A methionine in a loop, followed directly by an arginine and a lysine, marked the modelled binding site on photoactive yellow protein from Acidithiobacillaceae. The binder was a nanobody that met this site mainly with its three variable loops, CDR1 to CDR3. All structures and binding effects described here were computed, not measured.

Target sequence: MLANTFVADAILNNPDQINAQMADRQSFGIIALDSHAQVKIFNAAEARLSGLSVTEVLGRNFFTEVAPCTASRLFRGRFRQGIKEGSLDTHFYYTFTYRIRPISAHVHMFYDMRKSPLFFIFIDRIIQLYEDLG

Starting nanobody: QVQLVESGGGLVQAGGSLRLSCAASGRILSTANMGWFRQAPGKEREFVAVVALSFGTTDYAHSVKGRFTISRDNAKNTVYLQMNSLKPEDTAVYYCAVPQVSATGTVETYWGQGTQVTVSS

Folding the sequences together gives this model.
């Protein structure tokens, strides 16, 4: 366990127990992809963040149909490498351009083929202090 | 919906080899994994080896790395576990497992009935 992020260790230690109902109870975004990048989980928090409909996203290819802004060396490349290697546990900042205004987020990617066939993308929106002060 | 039949277990002397097979039938998705777990009496079931069906990527428990090799026969929906340099601590019931994702995003793992491996000193 080297990740020190907004995602609790209990979640990362039990990725086979992450399902749509559990994911909808979390305050941060959860996206799960199969090894072909098809969306299998897209929780309510992520739907609010991205403005995308869960029912229209499920089953679609994440990089080509849902979030082309993530079709980059930084984001998609990490997915491809993780799937190839059978594991990934990393976090970084990324700017999503689903809408006119970009959304900056802390992203945690997690994959462990020993425990689950799903690749997880956890997304926490960066808090904007200006709105809190205004 | 998925049925798994393990074979190839038995009694072997320390230092010997065995090859386990797991034949899968039913609906197995190309995005599934296939793997092996084992359980010794009085202990929890532990991970041994896994192969991803989409890209053929493999992984192993530390205790078996370098001694065990997982492989698959793409034509037969069968995975094998070649176990070399066997030790008495490898004695366990070995289970084939297929974790795959349901239409609702839940990981469903299918298990075989197990095959006994006994390594005598």
């Amino acid at each position: 366990m080297l990740a020190n992020t907004f995602v609790a260790d209990a979640i990362l230690n039990n990725p086979d127990q992450i399902n749509a109902q559990m994911a909808d109870r979390q305050s941060f975004g959860i996206i799960a992809l199969d090894s072909h990048a098809q969306v299998k989980i897209f929780n309510a928090a992520e739907a609010r963040l991205s403005g995308l409909s869960v029912t229209e996203v499920l089953g679609r290819n994440f990089f080509t149909e849902v979030a082309p802004c993530t079709a980059s060396r930084l984001f998609r490349g990490r997915f491809r490498q993780g799937i190839k290697e059978g594991s990934l546990d990393t976090h970084f900042y990324y700017t999503f351009t689903y809408r006119i205004r970009p959304i900056s987020a802390h992203v945690h990617m997690f994959y462990d083929m020993r425990k689950s066939p799903l690749f997880f993308i956890f997304i926490d929106r960066i808090i904007q202090l200006y709105e809190d002060l205004g | 919906q998925v049925q798994l039949v393990e074979s190839g277990g038995g009694l072997v002397q320390a230092g010997g080899s065995l090859r386990l097979s797991c034949a899968a039938s039913g609906r197995i998705l190309s995005t599934a994994n296939m793997g092996w777990f084992r359980q010794a009496p009085g202990k929890e079931r532990e991970f041994v080896a896994v192969v991803a069906l989409s890209f053929g990527t493999t992984d192993y428990a530390h205790s078996v790395k370098g001694r065990f090799t997982i492989s698959r026969d793409n034509a037969k929906n069968t995975v094998y576990l070649q176990m070399n340099s066997l030790k008495p601590e490898d004695t366990a019931v070995y289970y084939c497992a297929v974790p795959q994702v349901s239409a609702t995003g839940t990981v469903e793992t299918y298990w075989g009935q197990g095959t006994q491996v006994t390594v005598s000193s």

Numbering runs sequentially along each chain rather than following an antibody scheme. Every mutation was made in the nanobody, on the running best, which began as the starting design.

## Trial 1: N33I, V50D, T58A

Following N33I, V50D and T58A, the complex was predicted to be far less stable. CDR1's Asn33 had hydrogen-bonded to the backbone of target Met113, while in CDR2 Val50 rested against that methionine and Thr58 grazed it. The variant had no reliable pose. Losing the hydrogen bond or placing a charge beside methionine could each have been responsible.

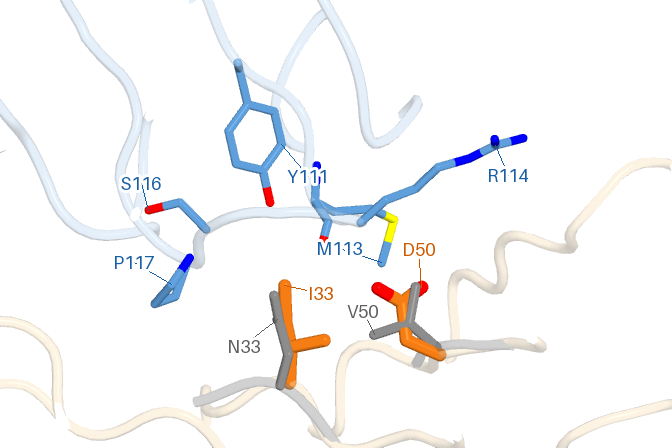
N33I and V50D laid onto the earlier pose near target Met113 and Pro117, with old side chains gray, new ones orange and target residues blue. The close-ups each come from a single predicted structure, whose polar contacts are dashed; the discussion ignores those that don't recur across predictions.

## Trial 2: N33S, A52P, T104S

Predicted binding strength for the N33S, A52P, T104S variant was far below the running best. Ala52 in CDR2 had only brushed target Met113, as Thr104 in CDR3 had target Ala20. The variant could not be placed with confidence. Serine may have been too short for Asn33's hydrogen bond, or proline may have distorted CDR2.

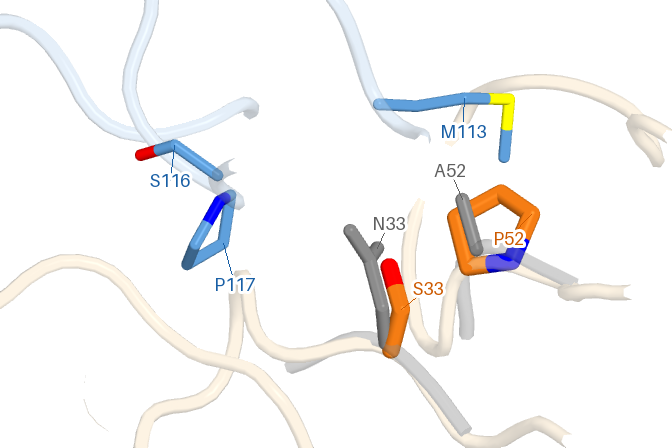
N33S and A52P laid onto the earlier pose near target Met113 and Pro117.

## Trial 3: T57W

The T57W form was predicted to grip the target much less tightly. CDR2's Thr57 had hydrogen-bonded to the backbone of target Lys84 and lain against Lys84, Glu85 and Met113. Tryptophan left the pose uncertain, probably because its large ring did not fit there.

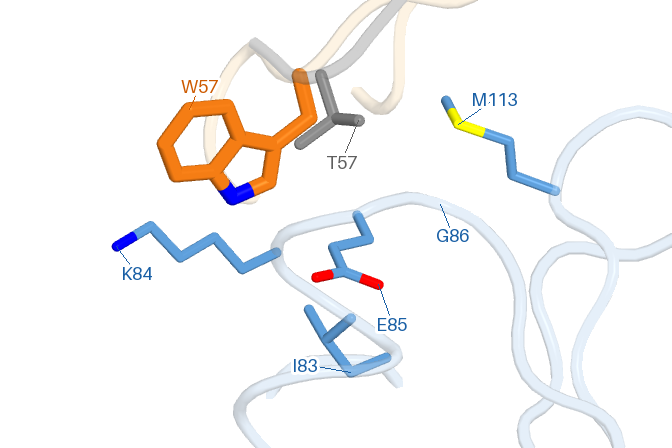
T57W beside target Lys84, Glu85 and Met113.

## Trial 4: S54Q

The S54Q variant's modelled grip was tighter than before. Ser54 in CDR2 had hydrogen-bonded to target Ser35. Glutamine bonded to target His36 instead and lay against both residues, so its longer reach plausibly helped. This became the running best.

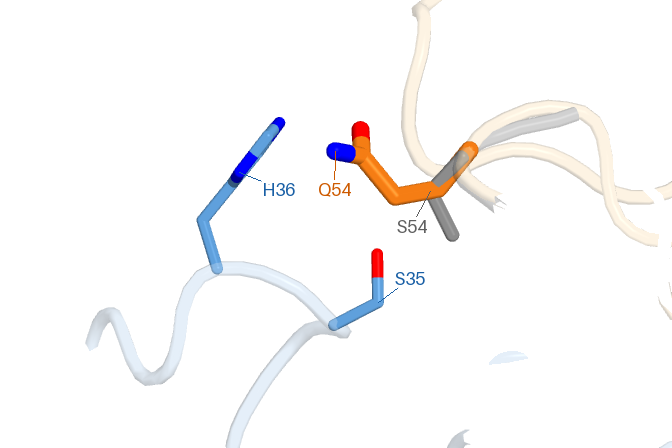
S54Q beside target Ser35 and His36.

## Trial 5: T104E

Following T104E, the modelled complex was much less stable. Threonine had scarcely reached target Ala20, and glutamate made no lasting contact. The contacts did not explain so large an effect.

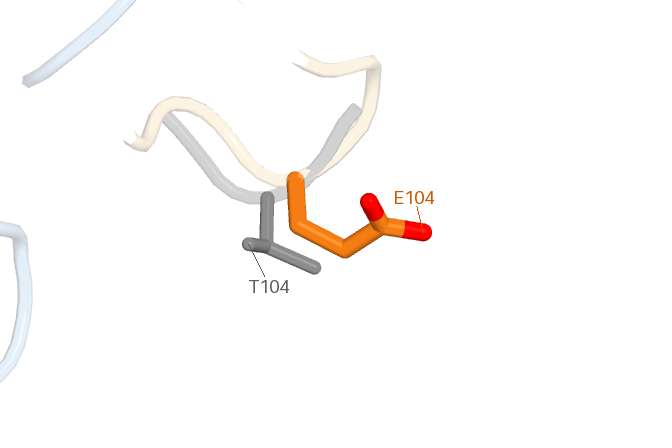
T104E, with no target residue close enough to be drawn.

## Trial 6: Q100S

Computed binding strength for the Q100S variant was lower than for the running best. CDR3's Gln100 had only skimmed target Pro117, and serine held no contact. Elsewhere, Thr104 gained a backbone hydrogen bond to target Ala20, Val107 traded target Leu118 for Asp16, and Asn33 lost its packing against target Pro117. Gln100 may therefore have helped position the loops.

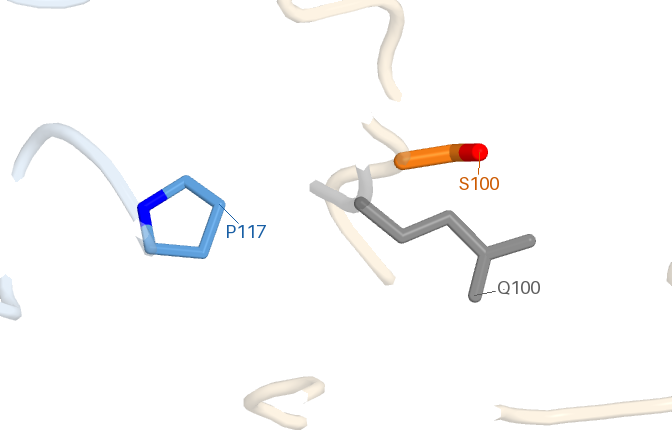
Q100S near target Pro117.

## Trial 7: T57R

The T57R form was expected to hold the target far less tightly. Threonine's hydrogen bond to the target Lys84 backbone and its packing against Glu85 and Met113 gave way to an unreliable pose. Although arginine might have paired with that glutamate, its result matched tryptophan's, suggesting a position with little room.

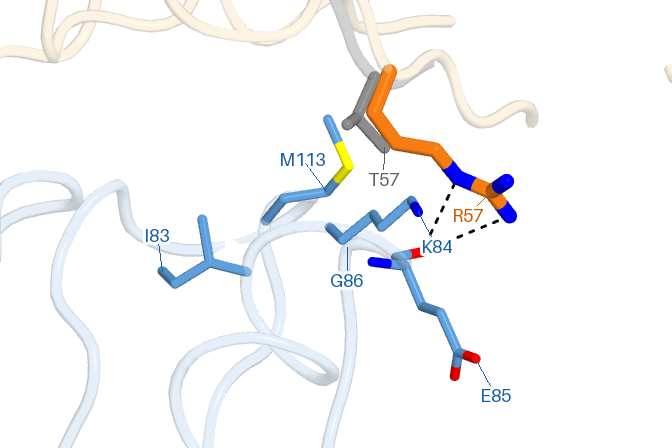
T57R beside target Lys84, Glu85 and Met113.

## Trial 8: P99L

The P99L variant's predicted grip was tighter than before. Pro99 in CDR3 had made only glancing contact with target Pro117. Leucine settled against target Lys115, whose long hydrocarbon stem can suit a nonpolar partner, while Val107 shifted from target Leu118 to Asp16. The new packing or a freer backbone may have helped, and the mutation was carried forward.

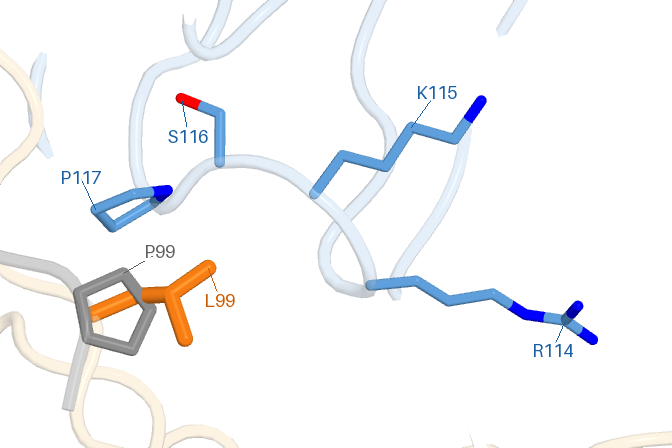
P99L near target Lys115 and Pro117.

## Trial 9: S30D, N33R, Q54M

Following S30D, N33R and Q54M, the complex was computed to be less stable. CDR1's Asp30 kept serine's hydrogen bond to target His36 and added packing. Arg33 lay against target Met113 and Pro117 but bonded to Tyr111 instead of the Met113 backbone. Met54 still covered target Ser35 and His36, without glutamine's hydrogen bond. The extra packing perhaps failed to offset the lost bonds, though no mutation was isolated.

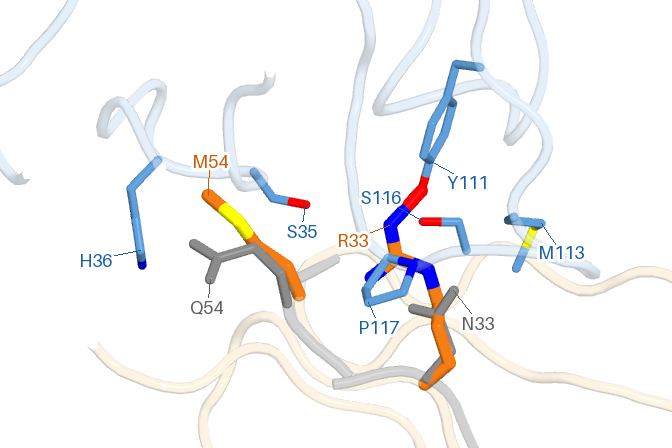
N33R and Q54M near target His36, Tyr111 and Met113.

## Trial 10: F55Y, V101M, V107I

Binding strength for the F55Y, V101M, V107I variant was predicted to fall well below the running best. In CDR2, Tyr55 met target Ile83 as phenylalanine had. In CDR3, Met101 kept target Lys40 and Leu118 but lost Pro117, while Ile107 added Leu118 to Asp16 and Pro117. Gln54 also gained a hydrogen bond to target Ser35. These modest changes did not account for the drop, although two larger CDR3 side chains may have crowded each other.

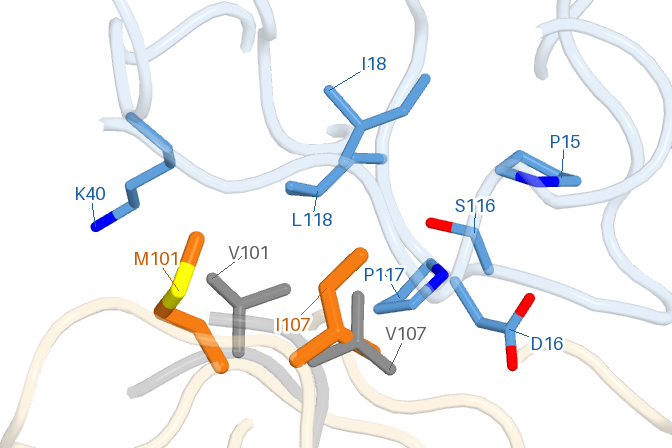
V101M and V107I near target Asp16, Lys40, Pro117 and Leu118.

## Trial 11: L29N, A52G, Q54A

The L29N, A52G, Q54A form gripped the target more tightly in the prediction. CDR1 position 29 had no persistent contact before or after, and Gly52 grazed target Met113 as alanine had. Ala54 still touched target His36 but gave up the hydrogen bond and the Ser35 contact.

Elsewhere, Phe55 reached target His36, Thr57 gained a hydrogen bond to the target Ile83 backbone, and Val107 regained target Leu118, while Val50 lost contact with target Arg114. Smaller side chains may have let CDR2 sit closer, but credit could not be divided. All three mutations entered the running best.

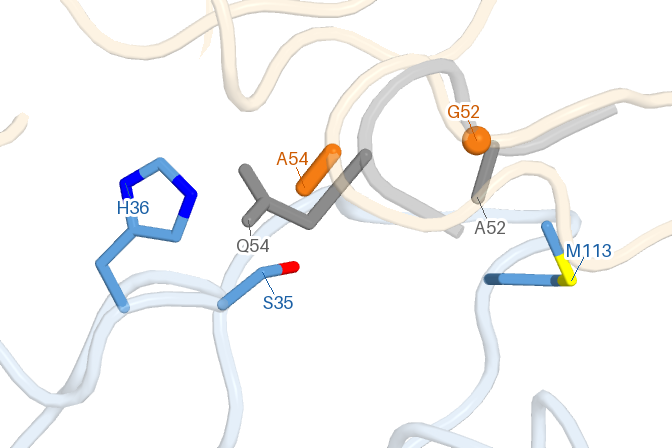
Q54A and A52G near target Ser35, His36 and Met113.

## Trial 12: V107G

The V107G variant's computed grip was far looser than before. Valine had spanned target Asp16, Pro117 and Leu118, and glycine kept none of them. Removing the side chain probably uncovered a largely nonpolar patch and may also have loosened CDR3.

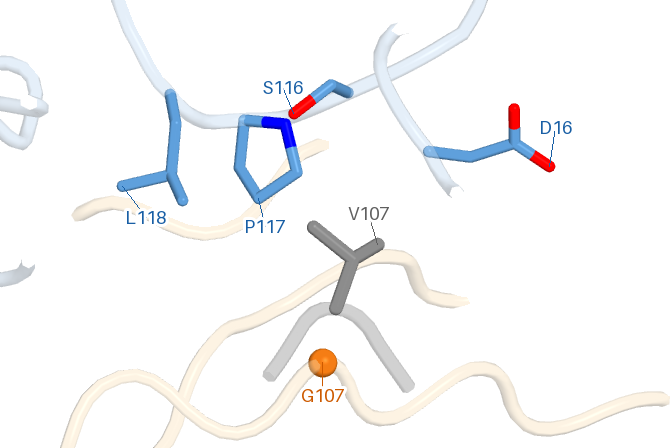
V107G near target Asp16, Pro117 and Leu118.

## Trial 13: F55L

Following F55L, the complex was predicted to be about equally stable. Phenylalanine had touched target Ser35, His36 and Ile83, whereas leucine kept only Ile83. Nonpolar contact with that isoleucine seemed sufficient, even without a ring. The running best kept Phe55.

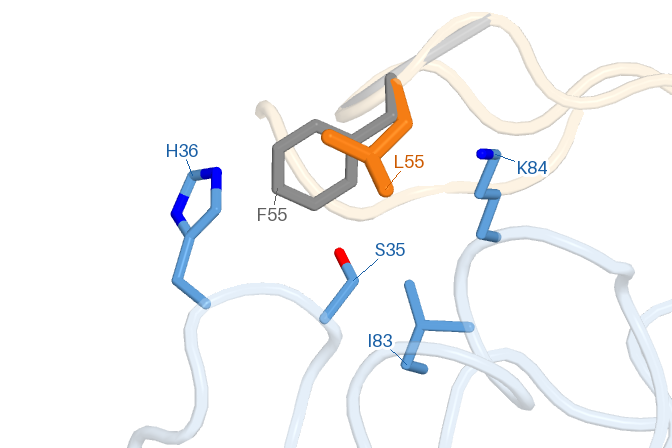
F55L near target Ser35, His36 and Ile83.

## Trial 14: G52A, A54L, F55Y

Modelled binding strength for the G52A, A54L, F55Y variant was roughly level with the running best. Ala52, like glycine, only brushed target Met113. Leu54 added target Ser35 to its His36 contact, while Tyr55 left both and kept Ile83. One side chain may have compensated for the other. None of these mutations was retained.

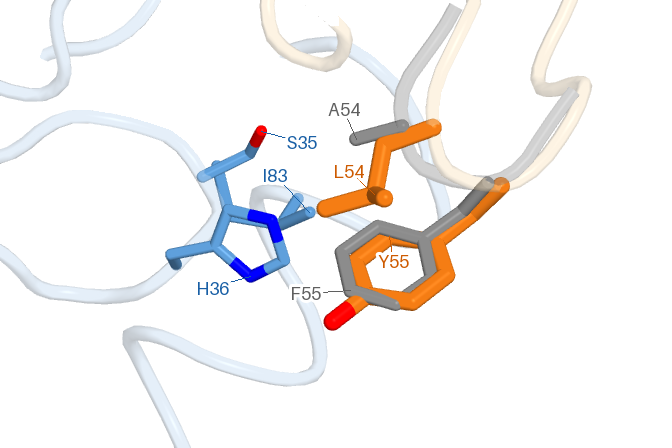
F55Y and A54L near target Ser35, His36 and Ile83.

## Trial 15: G52V

The G52V form was predicted to hold the target much less tightly. Valine pressed against target Met113, which glycine had hardly reached, but Thr57 lost its bond to the target Ile83 backbone and Val107 lost target Leu118. The branched side chain probably acted as a wedge, adding one contact at the expense of others.

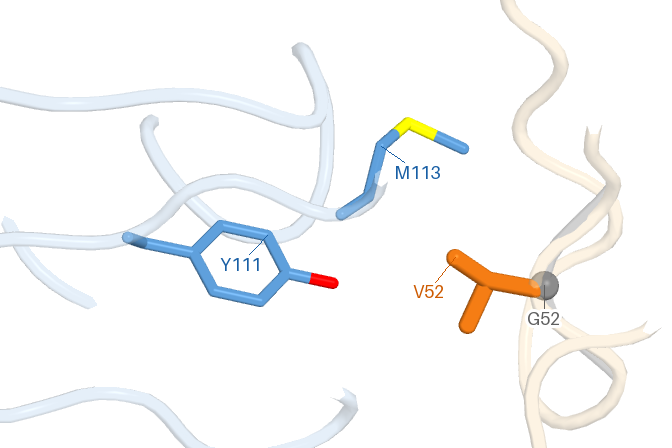
G52V near target Tyr111 and Met113.

## Trial 16: D59F

The D59F variant's expected grip was about the same as before. CDR2's Asp59 had formed a salt bridge with target Arg114, whereas phenylalanine lay against Arg114 and Met113. Framework Tyr60 lost its backbone hydrogen bond to that arginine, and Val107 lost target Leu118. Aromatic packing apparently offset these losses, and the running best kept Asp59.

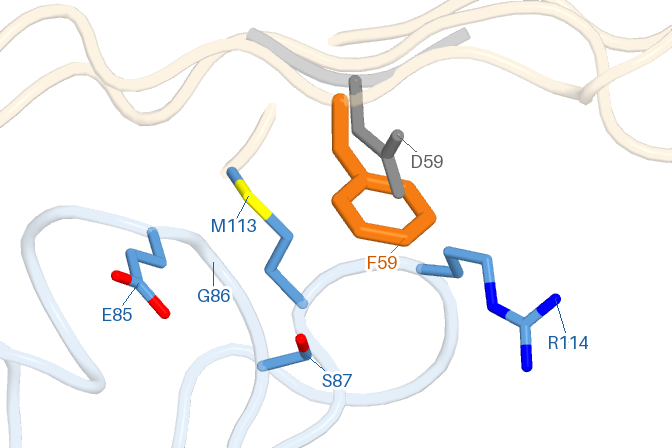
D59F near target Met113 and Arg114.

## The final design

The best design came from trial 11 and differed from the start by L29N, A52G, S54A and P99L. It was predicted to bind far better than the starting nanobody, with a confidently modelled interface.

Final nanobody: QVQLVESGGGLVQAGGSLRLSCAASGRINSTANMGWFRQAPGKEREFVAVVGLAFGTTDYAHSVKGRFTISRDNAKNTVYLQMNSLKPEDTAVYYCAVLQVSATGTVETYWGQGTQVTVSS

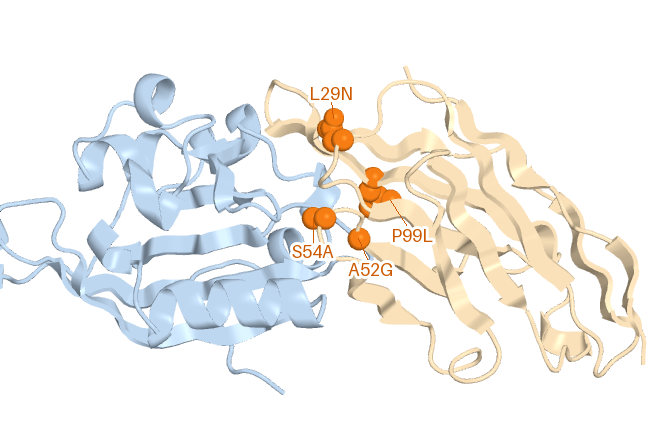
The final complex, with the target pale blue, the nanobody pale orange and side chains that differ from the start as orange spheres.

## What this target wants

The predictions favored a close fit around the target loop from Met113 to Leu118. Nanobody Val50 and Thr57 rested on target Met113, and Asn33 bonded to its backbone. Every variant replacing Asn33 was predicted to bind worse, though each carried other mutations. Position 57 favored small, polar threonine, which bonded to the target Ile83 and Lys84 backbone, while position 52 suited glycine or alanine.

In CDR3, the predictions favored compact nonpolar side chains: leucine at 99 against target Lys115, and valines at 101 and 107 over target Pro117 and Leu118. Target Arg114, flanked by framework Phe47 and Tyr60, accepted either aspartate or phenylalanine at 59. Position 55 accepted phenylalanine or leucine against target Ile83, and position 54 allowed varied side chains beside target His36.

The predictions argued against bulk at 57, valine at 52 and removing the side chain at 107. They also disfavored Q100S and T104E, even though both positions made little direct contact with the target.